# Side-chain changes in an antibody Fv against a Bartonella protein

Our target was a phage-related protein from Bartonella, possibly just one domain of it: MGMSNRNKFVTINVEKCLLDIVLLPAIECNVYLRLRLQMLYTGEPLINNSQRFSYLTKCSVKRFEKALDYLLRVGVIIRLEDGRLWSSQVEEELNNFNEDLNNNKEQEGKYVN

We began with this Fv, numbered sequentially along each chain: VH: QVHLQQSGAELLRPGTSVKMSCKASGYTITNDAIGWTKQRPGHGLEWIGDIRPYSGITNYNEKFKGKATLTADKSSSTAYMQFSSLTSEDSAIYYCARPQRFPAGKEYGEYWGQGTSVTVSS VL: DIILTQDELSNPVTSGESVSISCRSSKSLVTELDFHFLNWFLQRPGQSPQLLIYLSSTRVSGVSDRFSGSGSGTDFTLEISRVKAEDVGVYYCQQVLHLYVTFGGGTKLEIK

Here is the predicted structure of the unmutated complex.
């Protein structure tokens, strides 16, 4: 649930992110980056819906499904038991973000008060 | 600590099949692939394929399609490889490994099992 | 298919000397930003392969700084300085550019 928990800022490891995408063809890279940003923004795995994802990634449904198959085979996207899409890299980034958010709130509180 | 424990040595007759295991201990199931590699005595290393235990997705070296079958049981953190229609050419040491995830990074090492020796007597 | 070719060392190496082991790839293993998708392994007698170097030049934590890797696109080198008895074994290069992994044929290091 987390209706007010939209994430606007996260810390990423640039080298890890680059290594994840450098071997992806152009369309697969576009699909991966847009889906992982959606995962980061909501903080939750994505409900599997090819029509919604084709809209979010700006490809046809057929092309999206082909790209997703490749992303699953290389392992940058995983499919959970309930069919939702996730990323272990996103999970790591969200864990780091939660620690950073707590530190930033303490620091911001000192300056505001 | 991650450790890959492989099943014991096998002595088998031609035409039979074998199923060997690779149990991960010291961690819970992950999305990282478990790869399998063949080494015949006096020969180099030959990649067979890999499996992602969480999804069951497999990738095979074309040479081993139809010969090798990779499976995983994520609840027990165990990967399996089955070879069918054994011949003397299948006599080898078979390794499982969790290759360094790409990018490798400092937090992940590459872990290899101790190998399973398979001998197919003629 | 990406074919990795490793040359044999012509002679056993004298302890304390330096040695270079080569690996040539049939296709470029470099991508944008100079990532080189080649790894180096050592398999000591009776042991499992051990990763020494990944991404062509990055040593695995705990691997001696006597080992260094370098390379460009298709040509890669593993340098071993001050060779010791513990360095004896077979060295394999491995490419991980594609889903389908391949290994070089191996280079045996012996000490006289």
């Amino acid at each position: 649930m987390g209706m007010s928990n939209r994430n606007k800022f996260v810390t990423i490891n640039v080298e890890k992110c680059l290594l994840d995408i450098v071997l992806l063809p152009a369309i697969e890279c576009n699909v991966y980056l847009r889906l992982r940003l959606q995962m980061l923004y909501t903080g939750e795995p994505l409900i599997n819906n090819s029509q919604r994802f084709s809209y979010l990634t700006k490809c046809s449904v057929k092309r999206f499904e082909k790209a997703l198959d490749y992303l699953l085979r290389v392992g940058v996207i995983i499919r959970l038991e309930d069919g939702r899409l996730w990323s272990s890299q996103v999970e790591e980034e969200l864990n780091n973000f939660n620690e950073d958010l707590n530190n930033n709130k303490e620091q911001e509180g000192k300056y505001v008060n | 600590q991650v450790h890959l424990q492989q099943s014991g040595a096998e002595l088998l007759r031609p035409g039979t099949s074998v199923k060997m295991s690779c149990k991960a201990s010291g961690y819970t199931i992950t999305n990282d692939a478990i790869g399998w590699t063949k080494q015949r005595p006096g020969h180099g290393l030959e990649w067979i394929g890999d499996i992602r235990p969480y999804s069951g997705i497999t990738n095979y070296n074309e040479k081993f399609k139809g010969k090798a079958t990779l499976t995983a049981d994520k609840s027990s953190s165990t990967a399996y490889m089955q070879f069918s229609s054994l011949t003397s050419e299948d006599s080898a040491i078979y390794y499982c490994a969790r290759p360094q995830r790409f990018p490798a990074g400092k937090e992940y090492g590459e872990y290899w099992g101790q190998g399973t020796s398979v001998t197919v007597s003629s | 298919d990406i074919i990795l070719t490793q040359d044999e060392l012509s002679n056993p190496v004298t302890s304390g000397e330096s040695v270079s082991i080569s690996c040539r790839s049939s296709k470029s293993l470099v991508t944008e930003l100079d990532f080189h998708f080649l790894n180096w392994f050592l398999q000591r007698p009776g042991q499992s392969p051990q990763l020494l170097i990944y991404l062509s030049s990055t040593r695995v934590s705990g691997v001696s700084d006597r080992f260094s890797g370098s390379g460009s696109g298709t040509d890669f080198t593993l340098e071993i300085s001050r060779v010791k008895a513990e360095d004896v074994g077979v060295y394999y290069c491995q490419q991980v550019l594609h889903l389908y992994v391949t290994f070089g044929g191996g280079t045996k290091l012996e000490i006289k």

None of these binders was made or tested, so every structure and binding effect here is a prediction.

## VH Ile57Phe + VH Arg101His + VL Phe35Lys

Put simply, VH Ile57Phe + VH Arg101His + VL Phe35Lys made the binder stick less tightly, by prediction, than our reference, the starting design. VH Ile57 had rested against target Leu72 and Arg73, VH Arg101 had grazed target Ser88, and VL Phe35 had covered target Glu15, Leu18 and Leu19. The mutant had no reliable pose. A charge beside those leucines may have been costly, but we couldn't separate the changes.

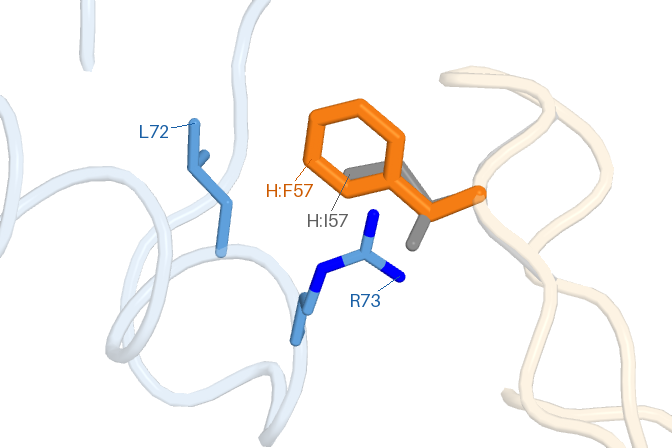
VH Ile57Phe, overlaid on the earlier pose near target Leu72 and Arg73, with the old side chain gray, the new one orange and target residues blue. The close-ups each come from a single predicted structure, whose polar contacts are dashed; the text follows the consensus of the predictions, so the two can differ.

## VH Arg52Asp + VH Asn59Gln + VL Phe37Met

Predicted binding after VH Arg52Asp + VH Asn59Gln + VL Phe37Met deteriorated. VH Arg52 had hydrogen-bonded to the backbone of target Val74, VH Asn59 had brushed target Arg73, and VL Phe37 had lain across target Leu19, Val22 and Leu23. With the mutant's placement uncertain, we couldn't tell which change mattered.

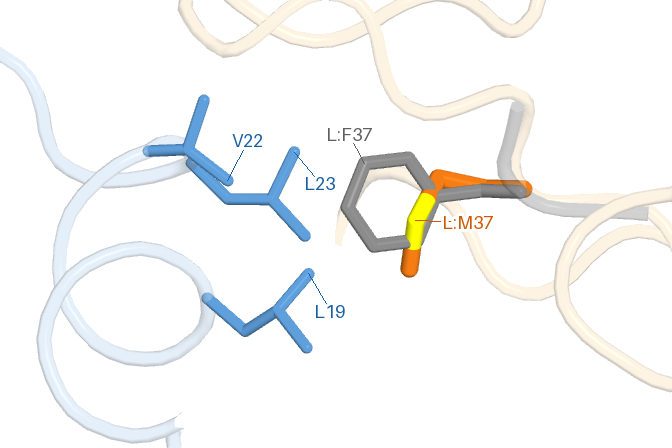
VL Phe37Met, overlaid on the earlier pose near target Leu19, Val22 and Leu23.

## VH Asn31Phe + VH Asn59Tyr + VH Glu107Asp + VL Phe35Val

Next we modeled VH Asn31Phe + VH Asn59Tyr + VH Glu107Asp + VL Phe35Val, which appeared to impair binding. Again, no dependable pose emerged. VH Asn31 had touched target Ile78, and VH Glu107 had sat near the like-charged target Glu92, a mismatch aspartate wouldn't remove. At VL 35, valine was perhaps too small to cover the leucines.

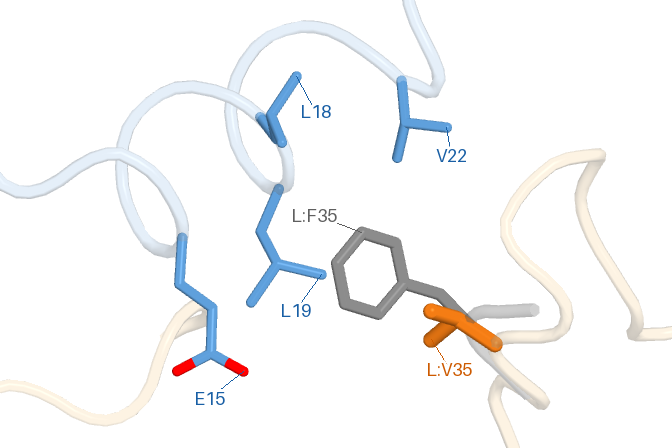
VL Phe35Val, overlaid on the earlier pose near target Glu15, Leu18, Leu19 and Val22.

## VL Thr31Trp + VL Val96Met

With VL Thr31Trp + VL Val96Met, the binder was predicted to hold less tightly. VL Thr31 had sat against target Val22, while VL Val96 had hardly reached target Leu23. Both replacements were larger, so crowding was plausible, though we had no trustworthy pose to check.

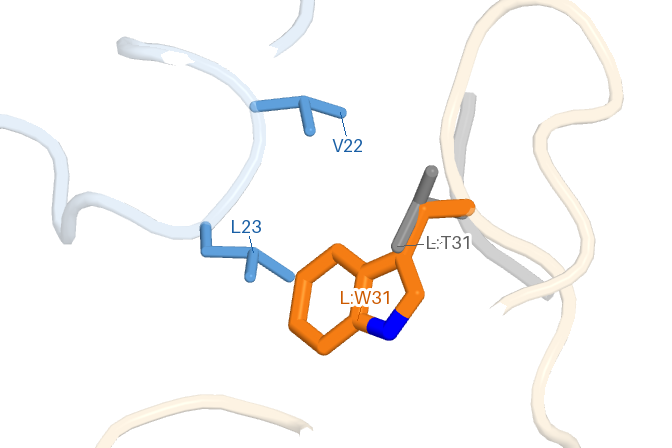
VL Thr31Trp beside target Val22 and Leu23.

## VL Leu33Phe + VL Thr58Lys

Computed binding after VL Leu33Phe + VL Thr58Lys improved. At VL 33, leucine had contacted target Leu18, and the broader ring reached Val22 too. At VL 58, previously without a steady partner, lysine formed a salt bridge with target Glu15. VH Asn59 also gained a hydrogen bond to target Arg73's backbone. Either change could have helped, and this mutant became the reference.

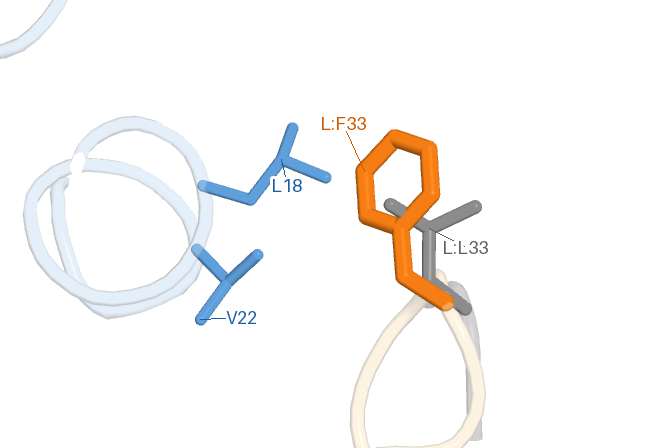
VL Leu33Phe beside target Leu18 and Val22.

## VL Phe35Glu

Here we modeled VL Phe35Glu alone, and it appeared to impair binding severely. The ring had covered target Glu15, Leu18, Leu19 and Val22, and without it there was no credible pose. Presumably a carboxylate suited neither the hydrophobic patch nor the neighboring acid. The earlier lysine and valine mutants also fitted a need for a large nonpolar group.

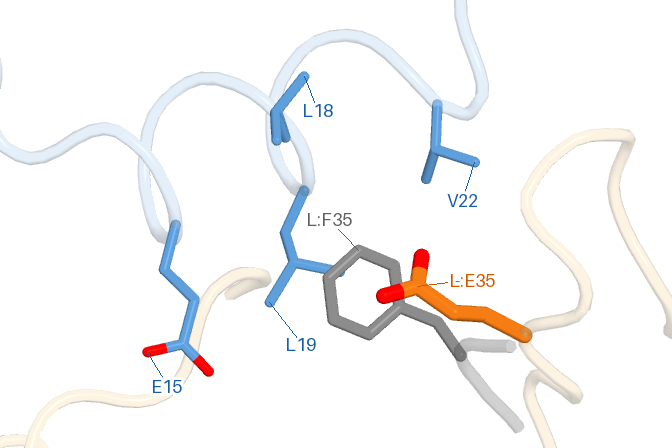
VL Phe35Glu beside target Glu15, Leu18, Leu19 and Val22.

## VH Pro103Leu + VL Phe37His + VL Leu55Phe

VH Pro103Leu + VL Phe37His + VL Leu55Phe loosened the predicted grip. VH 103 traded target Lys16 for Gln89, while VH Phe102 picked up Lys16. VL 55 stayed on target Leu19. The smaller, more polar histidine only skimmed target Leu19, Val22 and Leu23, making lost packing a likely contributor.

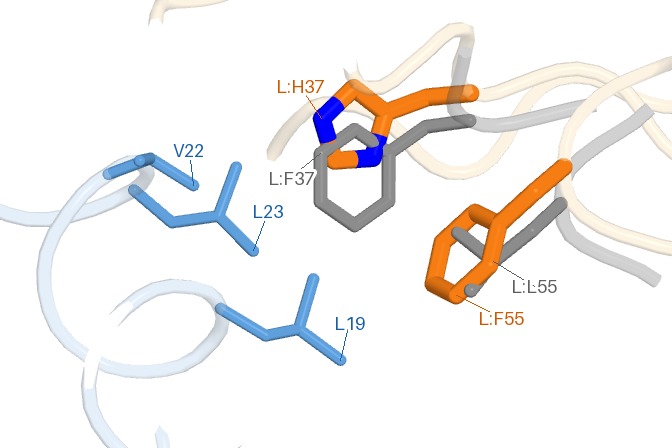
VL Phe37His and VL Leu55Phe beside target Leu19, Val22 and Leu23.

## VH Pro103Phe + VL Glu32Gln

Modeled binding after VH Pro103Phe + VL Glu32Gln declined. Yet phenylalanine kept the proline's contact with target Lys16, and glutamine settled against target Val22, which glutamate had only brushed. The contacts didn't explain this, although proline may have helped shape CDR-H3.

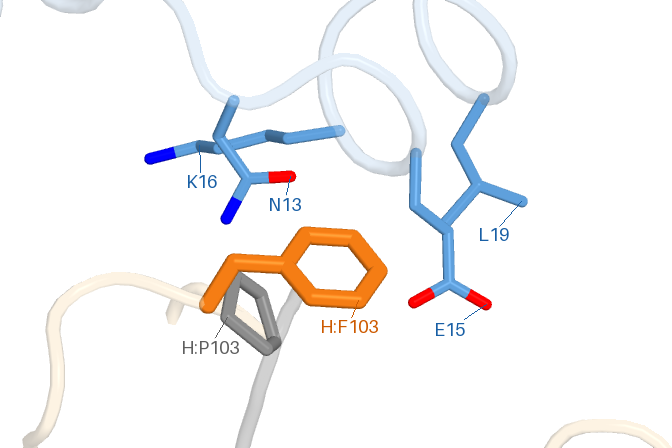
VH Pro103Phe beside target Asn13, Glu15, Lys16 and Leu19.

## VL Phe33Tyr

We then modeled VL Phe33Tyr, which appeared to leave binding essentially unaffected. Both rings lay against target Leu18 and Val22, so the hydroxyl seemed tolerated but added little. The reference kept phenylalanine.

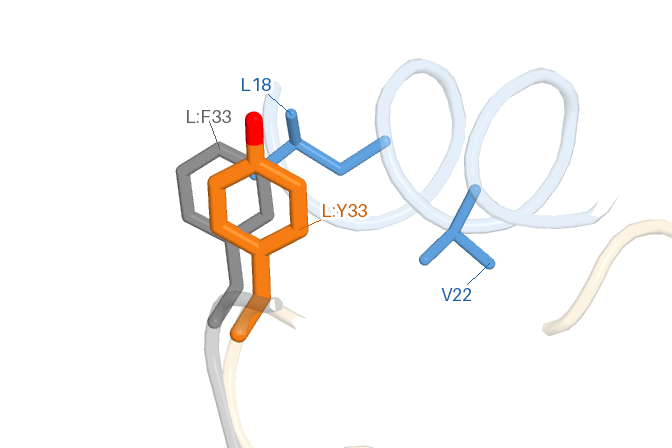
VL Phe33Tyr beside target Leu18 and Val22.

## VH Arg52Val + VH Pro103Val + VL Phe37Tyr + VL Lys58Tyr

VH Arg52Val + VH Pro103Val + VL Phe37Tyr + VL Lys58Tyr made the predicted hold far weaker, with no reliable pose. The mutant gave up the arginine that had bonded to the backbone of target Arg73 and Val74, and the lysine paired with target Glu15. It also altered the residues on target Lys16 and the Leu19 patch, so no single cause stood out.

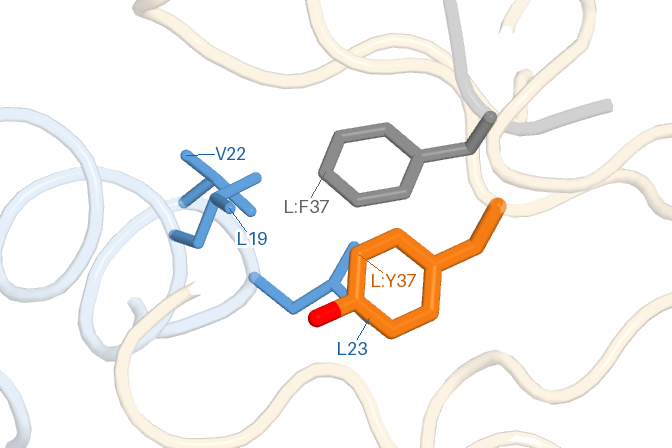
VL Phe37Tyr beside target Leu19, Val22 and Leu23.

## VH Phe102Asn

Predicted binding after VH Phe102Asn remained comparable. The ring had leaned on target Leu19, whereas asparagine found no steady partner, and VH Pro103 left target Lys16. Those CDR-H3 contacts apparently contributed little in this pose. We kept the reference.

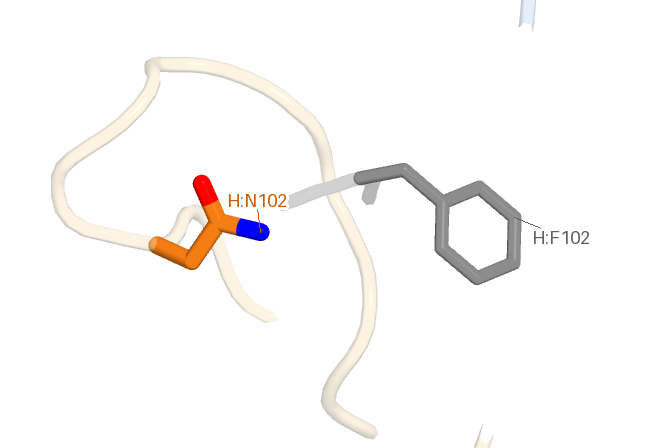
VH Phe102Asn, with the old binder overlaid on the new pose and no target residue close enough to draw.

## VH Arg101Gly + VH Tyr108Phe

In the model, VH Arg101Gly + VH Tyr108Phe appeared to leave binding about where it was. Neither position held the target steadily, before or after. Nearby, VH Glu107 gained a salt bridge to target Lys16, while VH Phe102 and Pro103 lost their packing, perhaps an even trade. The reference stood.

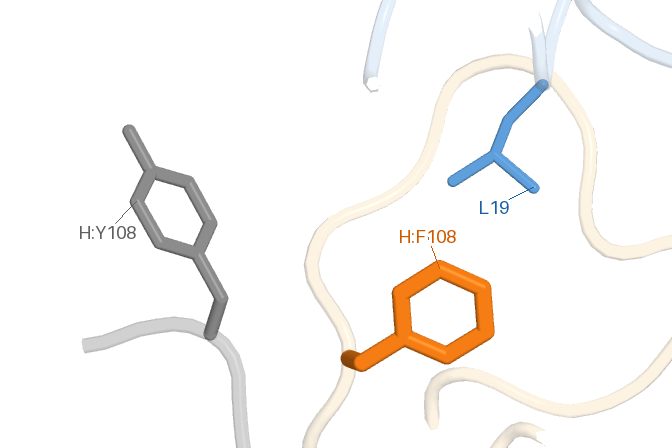
VH Tyr108Phe near target Leu19, with the old binder overlaid on the new pose.

## VH Arg52Leu

Put simply, VH Arg52Leu made the binder stick more tightly in the prediction. Arginine's hydrogen bonds to the target backbone gave way to leucine packing against target Leu72 and Arg73, and the pose shifted. VH Ile57 lost its packing there, and VH Thr58 its hydrogen bond to Arg73. In exchange, VH Thr28 met target Glu81, VH Thr30 bonded to target Arg79's backbone, and VH Tyr54 leaned on Arg79.

Leucine's nonpolar reach may have favored this seating. Aspartate and valine are shorter, though their mutants had carried other changes too. This became the reference.

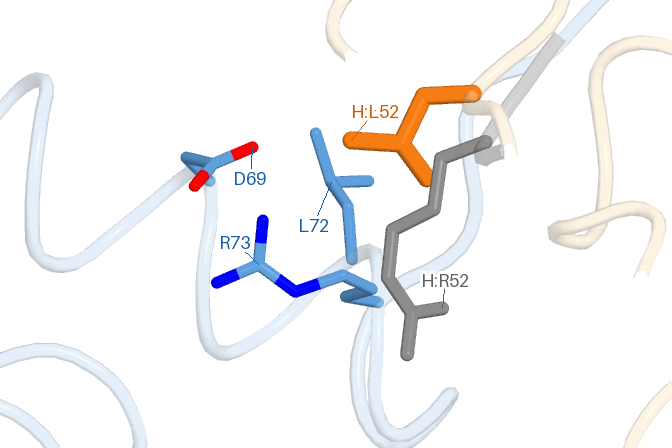
VH Arg52Leu near target Asp69, Leu72 and Arg73, with the old binder overlaid on the new pose.

## VH Phe102Asn + VH Gly105Arg + VL Val96Thr

Computed binding after VH Phe102Asn + VH Gly105Arg + VL Val96Thr improved. Where phenylalanine had grazed target Leu19, asparagine now hydrogen-bonded to target Asp20 and the Gly75 backbone. VH Arg105 and VL Thr96 only brushed target Ser88 and Leu23, respectively. Asparagine had been neutral earlier, so the shifted pose or its companion changes may have brought partners within reach. We carried all three forward.

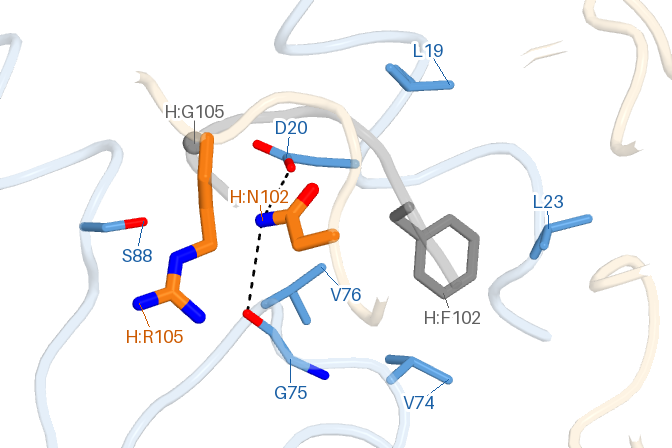
VH Phe102Asn and VH Gly105Arg near target Leu19, Asp20, Leu23, Val74, Gly75, Val76 and Ser88.

## VH Asn31Asp + VL Phe37Met

Modeling VH Asn31Asp + VL Phe37Met suggested greatly impaired binding. VH 31 lost its packing on target Ile78 and its backbone bond with Arg79, while VL 37 moved from target Val22 and Leu23 to Leu19. VH Thr30, Tyr54 and Asn102 also lost contacts, and gains including a salt bridge from VH Arg105 to target Asp20 didn't compensate. Aspartate may have been unwelcome near target Glu81, but every mutant replacing VL Phe37 had also fared worse.

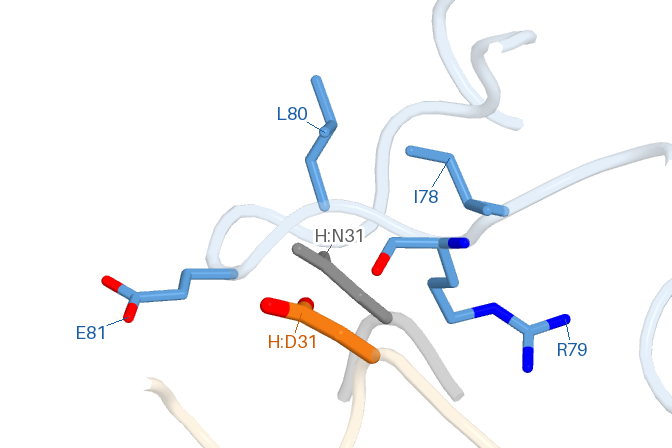
VH Asn31Asp beside target Ile78, Arg79, Leu80 and Glu81.

## VH Asn31Lys + VH Thr58Pro + VH Lys106Arg + VL Thr31Ala

VH Asn31Lys + VH Thr58Pro + VH Lys106Arg + VL Thr31Ala tightened the predicted grip. VH Lys31 preserved the contacts with target Ile78 and Arg79, and VL Ala31 stayed on target Val22. VH Pro58 gave up a backbone bond to target Arg73, present again in the reference, and VH 106 lost its faint touch on target Glu92. These contacts didn't account for the gain, but the mutant became our reference.

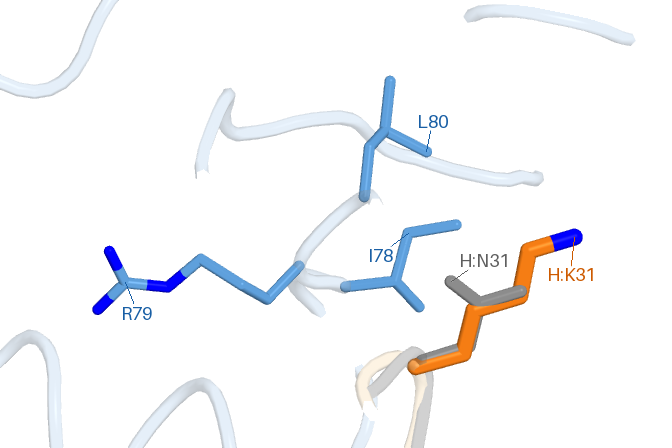
VH Asn31Lys beside target Ile78, Arg79 and Leu80.

## VH Ile57Leu + VH Pro58Phe + VL Glu32Lys

Predicted binding after VH Ile57Leu + VH Pro58Phe + VL Glu32Lys deteriorated sharply. The backbone bond to target Arg73 passed from VH 57 to 58, and the leucine packed against target Leu72 and Arg73. VL 32 eased off target Val22 as VL Phe33 reached it. Meanwhile, VH Thr28, Thr30 and Lys31 lost their hold on target Arg79 and Glu81, which probably outweighed the local gains.

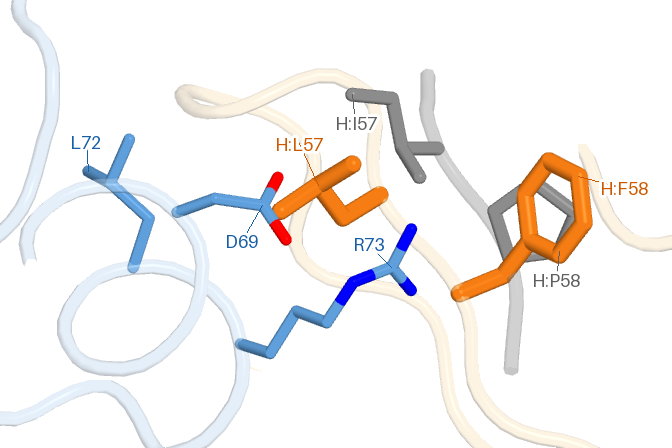
VH Ile57Leu and VH Pro58Phe near target Asp69, Leu72 and Arg73, with the old binder overlaid on the new pose.

## What this target wanted from a binder

Our best design kept VH Asn31Lys + Arg52Leu + Thr58Pro + Phe102Asn + Gly105Arg + Lys106Arg and VL Thr31Ala + Leu33Phe + Thr58Lys + Val96Thr. It had a confidently modeled interface and far stronger predicted binding than the start.

Its sequence was: VH: QVHLQQSGAELLRPGTSVKMSCKASGYTITKDAIGWTKQRPGHGLEWIGDILPYSGIPNYNEKFKGKATLTADKSSSTAYMQFSSLTSEDSAIYYCARPQRNPARREYGEYWGQGTSVTVSS VL: DIILTQDELSNPVTSGESVSISCRSSKSLVAEFDFHFLNWFLQRPGQSPQLLIYLSSKRVSGVSDRFSGSGSGTDFTLEISRVKAEDVGVYYCQQTLHLYVTFGGGTKLEIK

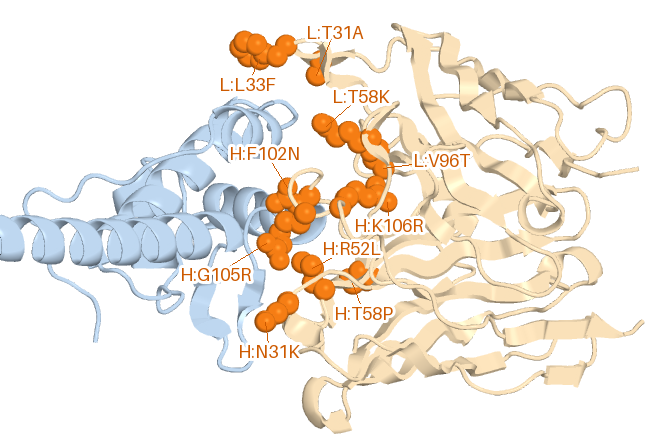
The final complex, with the target pale blue, the binder pale orange and side chains differing from the start as orange spheres.

On the target's patch of Leu18, Leu19, Val22 and Leu23, the predictions favored nonpolar cover: phenylalanine at VL 35 and 37, either tested aromatic ring at VL 33, and a small residue at VL 31. The salt bridge from VL Lys58 was absent from the final interface.

Around target Leu72 and Arg73, they favored leucine at VH 52, with VH Asp50 pairing with Arg73 and VH Ile57 bonding to its backbone. In that pose, VH Asn102 offered an amide to target Asp20, and VH Thr28, Thr30 and Lys31 held the target stretch from Ile78 to Glu81, partly through backbone hydrogen bonds.

The clearest thing to avoid was an acid at VL 35. Less certainly, since the changes came in groups, the predictions argued against replacing VL Phe37 or VH Pro103, adding bulk at VL 31, or gaining local contacts at the expense of CDR-H1's hold on target Arg79.